# Side-chain swaps in a minibinder against a four-helix bundle protein

The target, a four-helix bundle protein: MFTYSFEKLEVWVESKNFSKSIYLVTSKFPDNEKYGLISQLRRASISICSNIAEGSARNSFKDKAHFTTMAFSSAVEVLNQLIICFEIEFISENEYFKLRGDLESITNKLNALRTYQVNKSTEASK

The starting 67-residue minibinder: PPLTKRERRLRALEEWLAKTQRNLESVRRRAQEPDADPEYTAALANNFEKSIRSIREFIEAARKEPN

Computed backbone of the complex, before any changes:
């Protein structure tokens, strides 16, 4: 119980800080991307922590797992966009690998959390 | 002298590896706590171990690139 609560709070804090990093990095992007890559990256990154927060307020482990899956999907969307940003040189190689490492820490935690929640929902159905 | 493209990539990959190794170490330390959930901590440690193997493959590939 305490370990589960701590792990969930930790991944939310990491995803919130990741969104801040995305806002800082995209502030240097060309203005003509304001409604393109800037908007898409910022929205997807915020969706990670937003879905984690939504899941924390749900009562059933099935509902929690749904929101954890949505957070993971948003993280995959961000990874795709970061790869594009790196290839078109909107972000440096150092920025790319730092952000990718931060994001992988988040996805590793979301994957483990979802597995736990699914297993708990299966136990409840017995 | 400034680093080559290959040297910059290797340095960035090695920093990513070191961060991921610290994450794994943290999870293993947490798994020894009496209130730790063993299924969750084992799954998380396994995920970081997979990440480490993948990053090492990226490093090996980068070492084979021309400067």
């Amino acid at each position: 119980m305490f370990t589960y609560s701590f792990e969930k709070l930790e991944v939310w804090v990491e995803s919130k800080n990741f969104s801040k990093s995305i806002y800082l990095v995209t502030s240097k992007f060309p203005d003509n991307e304001k409604y393109g890559l800037i908007s898409q990256l910022r929205r997807a990154s915020i969706s990670i922590c937003s879905n984690i927060a939504e899941g924390s307020a749900r009562n059933s482990f099935k509902d929690k797992a749904h929101f954890t899956t949505m957070a993971f999907s948003s993280a995959v969307e961000v990874l795709n966009q970061l790869i594009i940003c790196f290839e078109i040189e909107f972000i440096s190689e150092n920025e790319y690998f730092k952000l990718r490492g931060d994001l992988e820490s988040i996805t590793n935690k979301l994957n483990a959390l979802r597995t736990y929640q699914v297993n708990k929902s299966t136990e409840a159905s017995k | 002298p400034p680093l080559t493209k290959r040297e910059r990539r290797l340095r960035a990959l090695e920093e990513w590896l070191a961060k991921t190794q610290r994450n794994l170490e943290s999870v293993r330390r947490r798994a020894q706590e009496p209130d730790a959930d063993p299924e969750y901590t084992a799954a998380l440690a396994n995920n970081f171990e997979k990440s480490i193997r993948s990053i090492r493959e990226f490093i090996e590939a980068a070492r084979k690139e021309p400067n």

The site ran mainly along one helical face of the target, from E93 to N119, with E7 and E10 alongside. Acidic E93, D102 and E104 lay near F97 and faced the binder's helix 1. Helix 2 covered N108 and a hydrophobic patch at A112 and L113. All structures and outcomes here came from computation, not from experiment.

## 1. K5E

Binder K5, in helix 1, only grazed target E93. Introduced into this binder, K5E was a large setback for predicted binding. The candidate could not be placed reliably on the target, perhaps because the new carboxylate repelled E93.

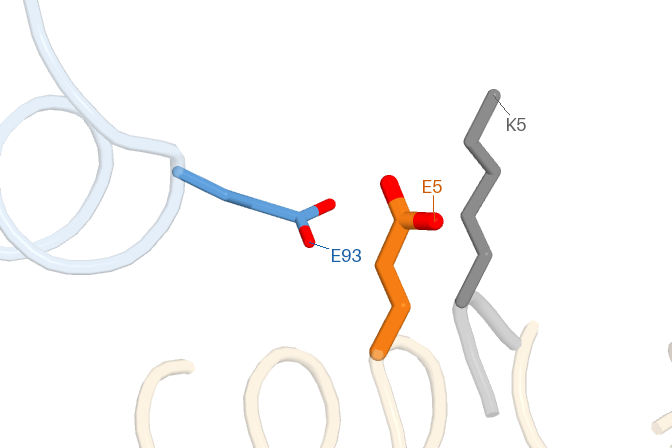
K5E beside target E93, with the old side chain in gray, the new one in orange and the target in blue. Each close-up shows one of several predicted models, with close polar atoms joined by dashes; the discussion ignores those that don't recur across predictions.

## 2. E39A and N47W

In helix 2, binder E39 hydrogen-bonded to target N119, while N47 lay against target N108 and bonded to its backbone and to N111. The binder bearing both swaps fell far short of the working design in the predictions. No convincing complex emerged; lost hydrogen bonds or tryptophan's bulk could have been responsible.

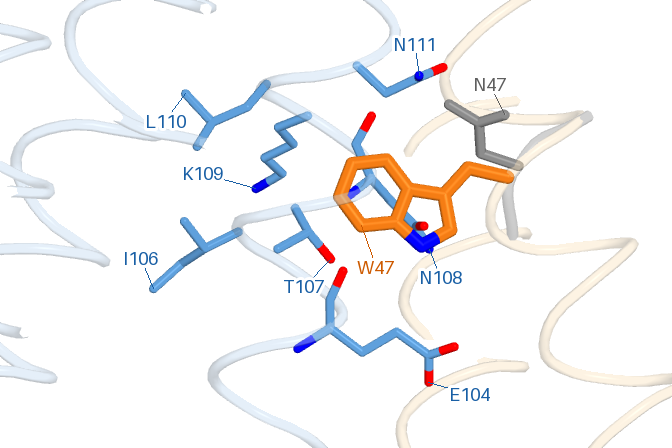
N47W laid onto the earlier design's pose, near target N108 and N111.

## 3. K19S

Binder K19, in helix 1, rested against target D102 in a salt bridge. In the K19S variant, the modelled interaction was greatly weakened. The docking became uncertain, plausibly because a short, neutral serine could not replace that charge pair.

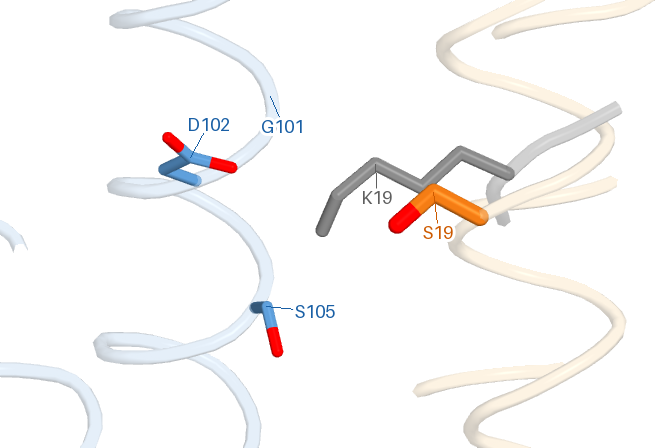
K19S with target G101, D102 and S105.

## 4. R9H and Y40E

Binder R9, in helix 1, formed a salt bridge with target E93. Y40, in helix 2, hydrogen-bonded to target E7 and nestled against E7, A112 and L113. With both swapped, predicted binding deteriorated sharply, leaving no dependable pose. A carboxylate probably suited that hydrophobic patch poorly, although losing the arginine may also have mattered.

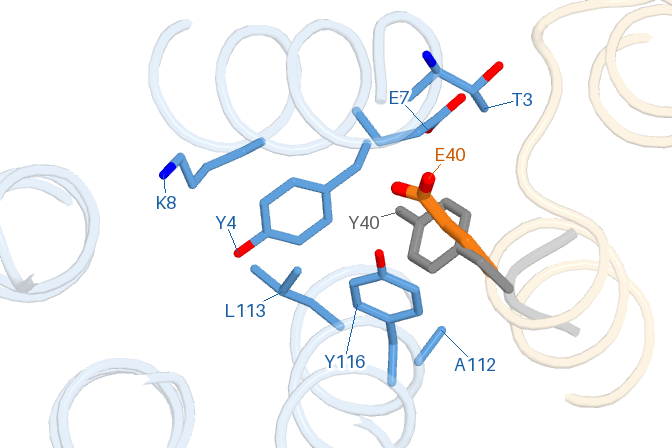
Y40E laid onto the earlier design's pose, near target E7, A112, L113 and Y116.

## 5. Y40M and A43Q

This candidate replaced the same tyrosine along with binder A43, which touched target A112 one turn further along. Together, the swaps were a major setback for computed binding. The binder's position was unresolved. Methionine may have fitted less well than the ring, or glutamine may have crowded the close approach to A112.

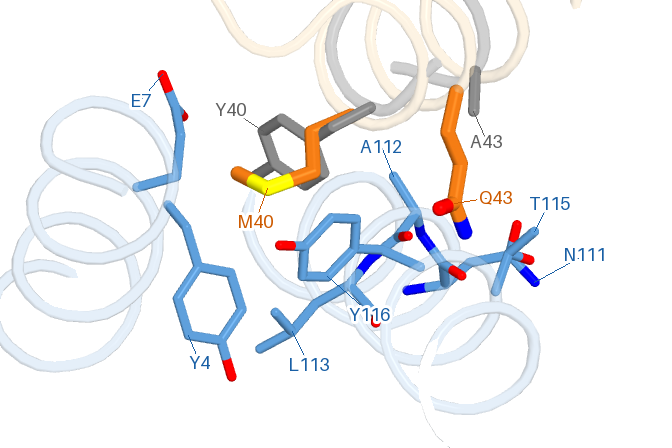
Y40M and A43Q laid onto the earlier design's pose, near target A112, L113 and Y116.

## 6. R30L

Binder R30, late in helix 1, made salt bridges to target E7 and E10. The binder bearing R30L was predicted to underperform the working design by a wide margin. It had no well-defined placement, suggesting that this acidic corner needed a positive partner.

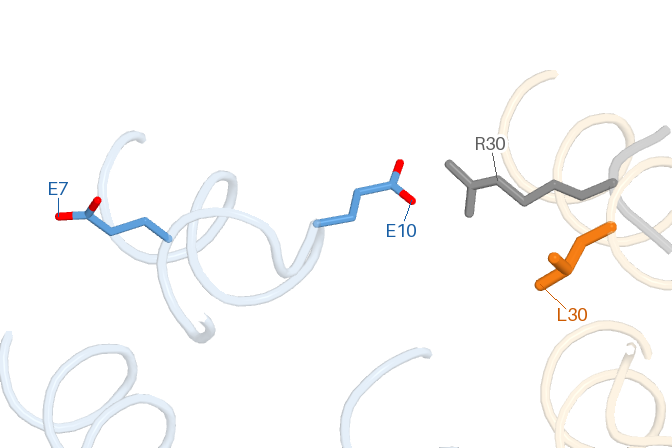
R30L with target E7 and E10.

## 7. F48Q

Binder F48, in helix 2, lay across target S105 and N108. In the F48Q variant, the predicted interaction was much weaker and its geometry uncertain. Although both target residues were polar, the broad ring apparently supplied packing that a flexible amide could not.

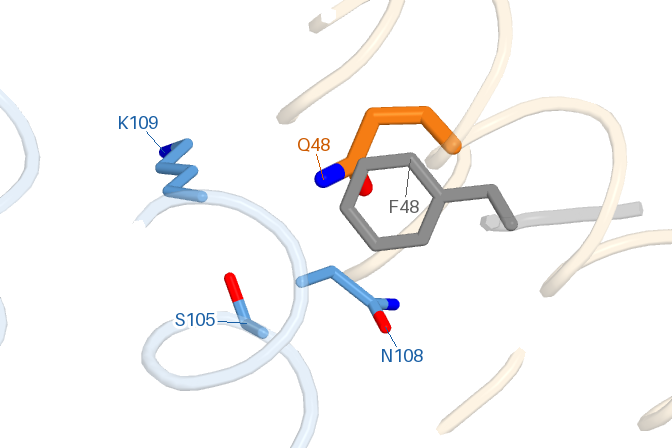
F48Q with target S105, N108 and K109.

## 8. R9P

Binder R9, the partner of target E93, was now swapped alone. With proline there, modelled binding deteriorated steeply, and no trustworthy complex was found. The swap removed the charge and probably also disturbed helix 1, since proline lacks a backbone amide hydrogen.

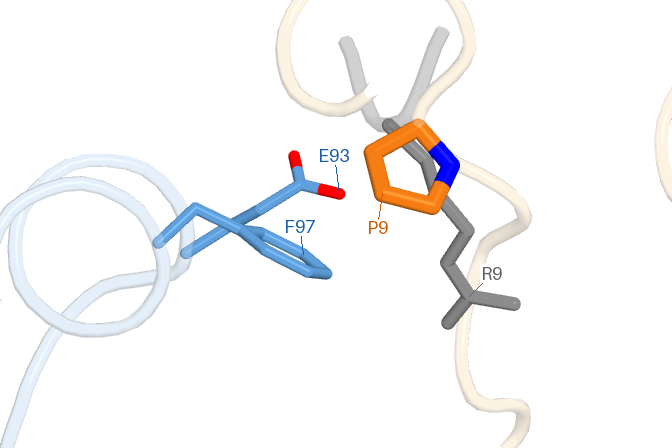
R9P with target E93 and F97.

## 9. A12V and Y40T

Binder A12, in helix 1, sat against target F97, while Y40 covered the hydrophobic patch. Introducing A12V and Y40T set predicted binding far back. The candidate lacked a reliable pose. Threonine probably covered less of the patch, and both new residues were beta-branched, a shape that helices tend to disfavor.

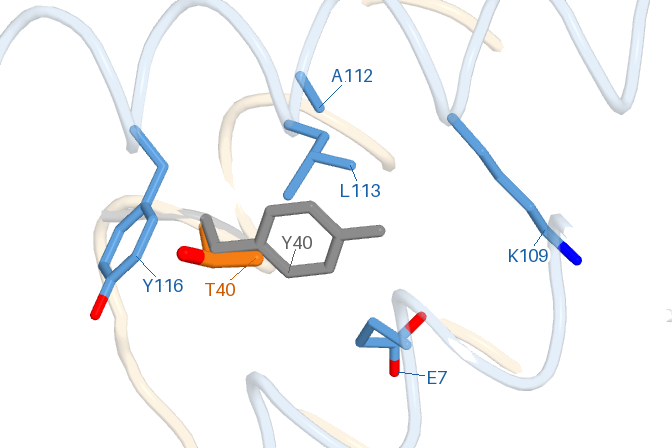
Y40T laid onto the earlier design's pose, near target E7, A112 and L113.

## 10. F58E

The working design was still the starting sequence, in which binder F58, in helix 2, only brushed target R100. The binder bearing F58E far outperformed it in the predictions and became the working design.

E58 made no persistent target contact, while binder R30 lost its salt bridge to target E7 and Y40 its packing there. These contacts did not explain the gain, though longer-range attraction to R100 was conceivable.

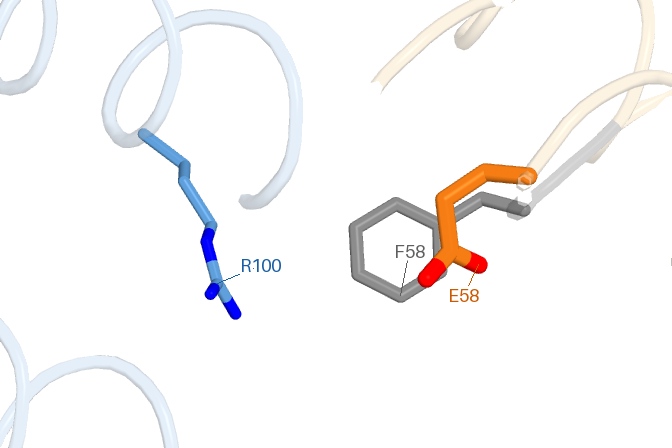
F58E with target R100.

## 11. R30Y and L44K

Binder R30 still paired with target E10, and L44, in helix 2, was tucked against target N108, K109 and A112. In the double variant, the computed interaction was severely weakened, with no credible docking. Losing the salt bridge or bringing lysine beside K109 could each have accounted for this.

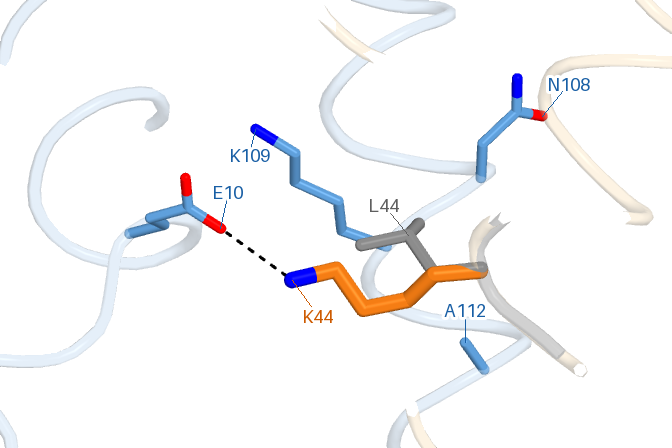
L44K with target E10, N108, K109 and A112.

## 12. N23R

In the working design, N23 of helix 1 hydrogen-bonded to target S105. With N23R, predicted binding improved, and the swap was kept alongside F58E.

R23 retained that bond, packed against S105, and added a salt bridge to target D102 and a hydrogen bond to the backbone of target G101. Arginine's reach and charge probably explained the gain. Binder K19 kept its salt bridge but no longer packed against D102, and now lay near the like charge of target K98.

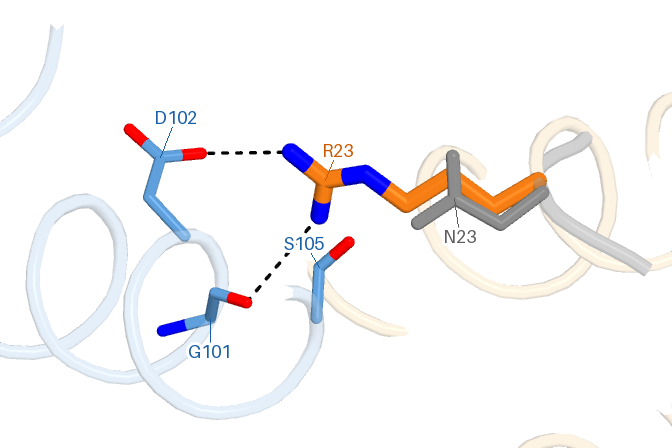
N23R with target G101, D102 and S105.

## 13. A12G and L13Q

Binder A12 and L13, neighbors in helix 1, both leaned on target F97. Introduced together, the swaps improved modelled binding, and both were carried forward.

Q13 still packed against F97, whereas G12 scarcely reached it. Binder R8 gained packing and a salt bridge at target E93, and binder A43 settled against target A112. Binder R9 and Y40 lost packing on target E93 and Y116, respectively, and R23 lost its hydrogen bond to target S105. The binder may have reseated slightly, but neither swap could be credited alone.

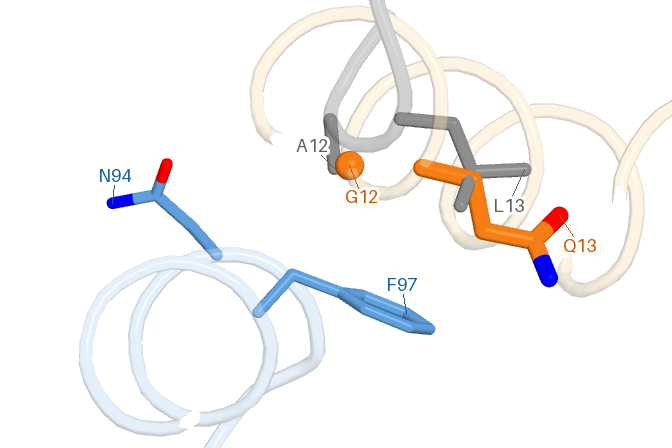
A12G and L13Q with target N94 and F97.

## 14. Y40V and N47L

Binder Y40 covered target A112 and L113, and N47 held target N108 through packing and a bond to its backbone. The binder bearing both swaps was predicted to fare much worse than the working design. Its placement was uncertain. Valine probably reached less of the patch, and leucine's side chain could not donate the hydrogen bond.

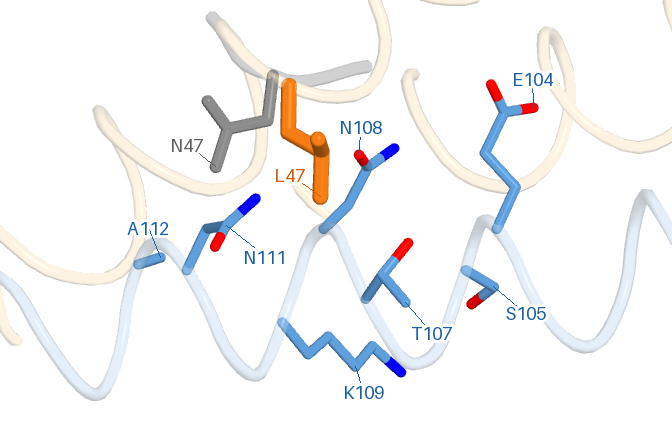
N47L laid onto the earlier design's pose, near target N108 and N111.

## 15. R23A and R30N

Binder R23 engaged target G101, D102 and S105, while R30 paired with target E10, close to the like charge of K109. In this variant, the predicted interaction was greatly weakened. Neither new residue kept a lasting target contact, and binder E39 came near target E123, another acid. The loss of both salt bridges was the likely cause, though their shares were not separable.

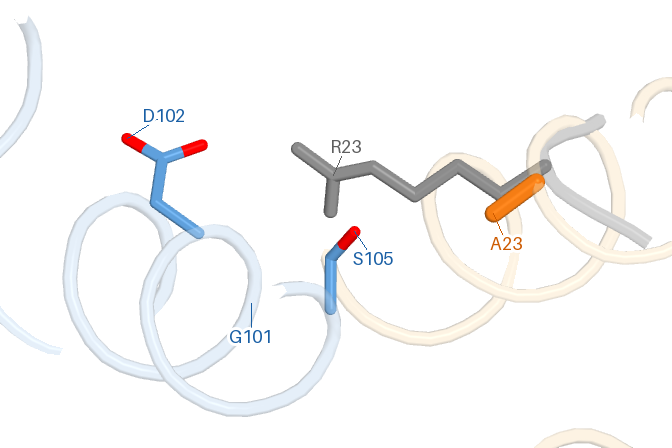
R23A with target G101, D102 and S105.

## 16. G12V

Binder G12 made only glancing contact with target F97. With G12V, computed binding deteriorated relative to the working design.

V12 packed against target N94 and F97, and binder R9 returned to packing on target E93. However, binder R8 lost its packing and salt bridge there, and E39 again approached target E123. The added bulk seemed to buy local contact at the expense of the overall fit.

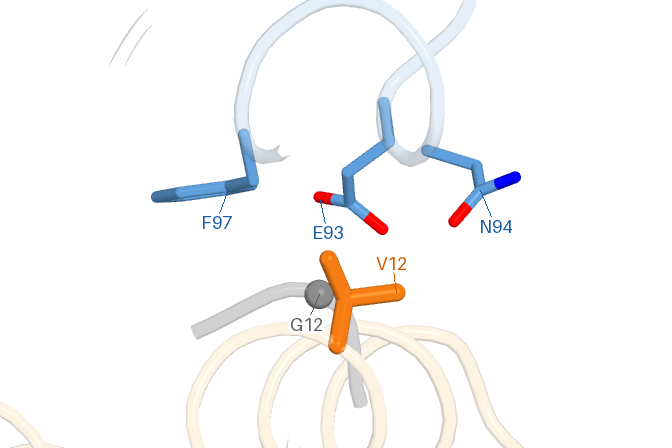
G12V with target E93, N94 and F97.

## 17. T20R and D37M

Binder T20, in helix 1, skimmed target E104, and D37, in the loop between the helices, rested on target Y116. Introduced together, the swaps were a large setback for predicted binding, and no clear pose remained. Arginine may have lacked room despite the nearby acid, or methionine may have unsettled the loop.

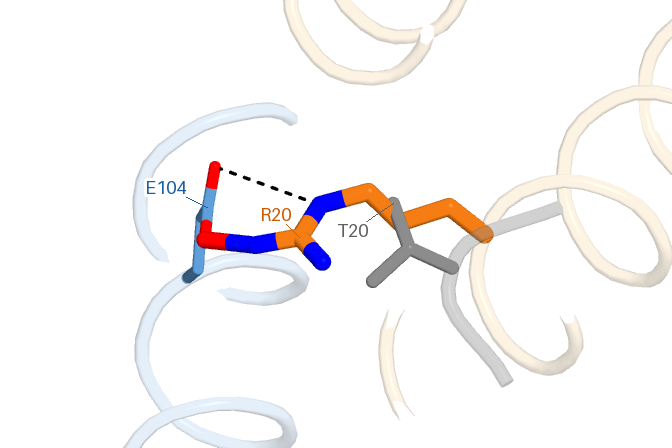
T20R with target E104.

## What the target wanted from a binder

The best design carried A12G, L13Q, N23R and F58E. It had a confidently modelled interface and was predicted to bind far better than the start.

Its sequence: PPLTKRERRLRGQEEWLAKTQRRLESVRRRAQEPDADPEYTAALANNFEKSIRSIREEIEAARKEPN

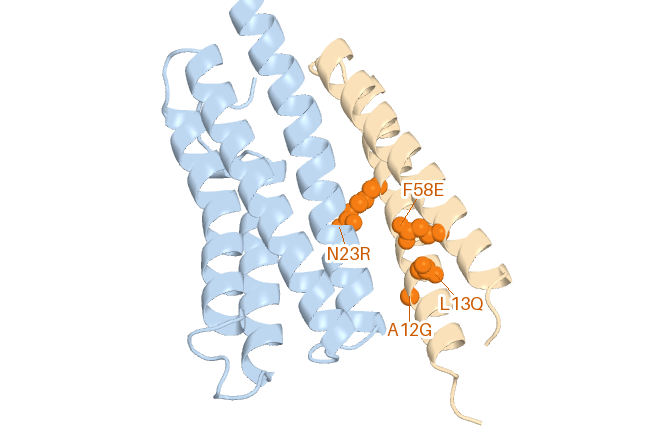
The whole final complex, with the target in pale blue, the binder in pale orange and the side chains that differ from the start as orange spheres.

Along binder helix 1, the predictions favored long, positive side chains facing the target's acids: R8 at E93, K19 and R23 at D102, and R30 at E10. Single swaps supported this at positions 19, 23 and 30. Beside target F97, they favored a very small residue at 12, paired with glutamine at 13. Binder W16 spanned target F97, R100, G101 and E104 and looked central, but was never varied.

Along helix 2, the predictions favored an aromatic ring at 48 and, for unclear reasons, glutamate at 58. The best design also kept aromatic Y40, small A43 and aliphatic L44 around target A112, with polar N47 and S51 hydrogen-bonding to target N108. That evidence was softer, because S51 went untested and the others changed only in paired swaps, although every candidate lacking Y40 fared far worse.

The changes to avoid, by these predictions, were removing positive charges opposite the target's acids, placing an acid near target E93, putting proline in helix 1 or valine at 12, and giving up the aromatic packing at binder positions 40 and 48.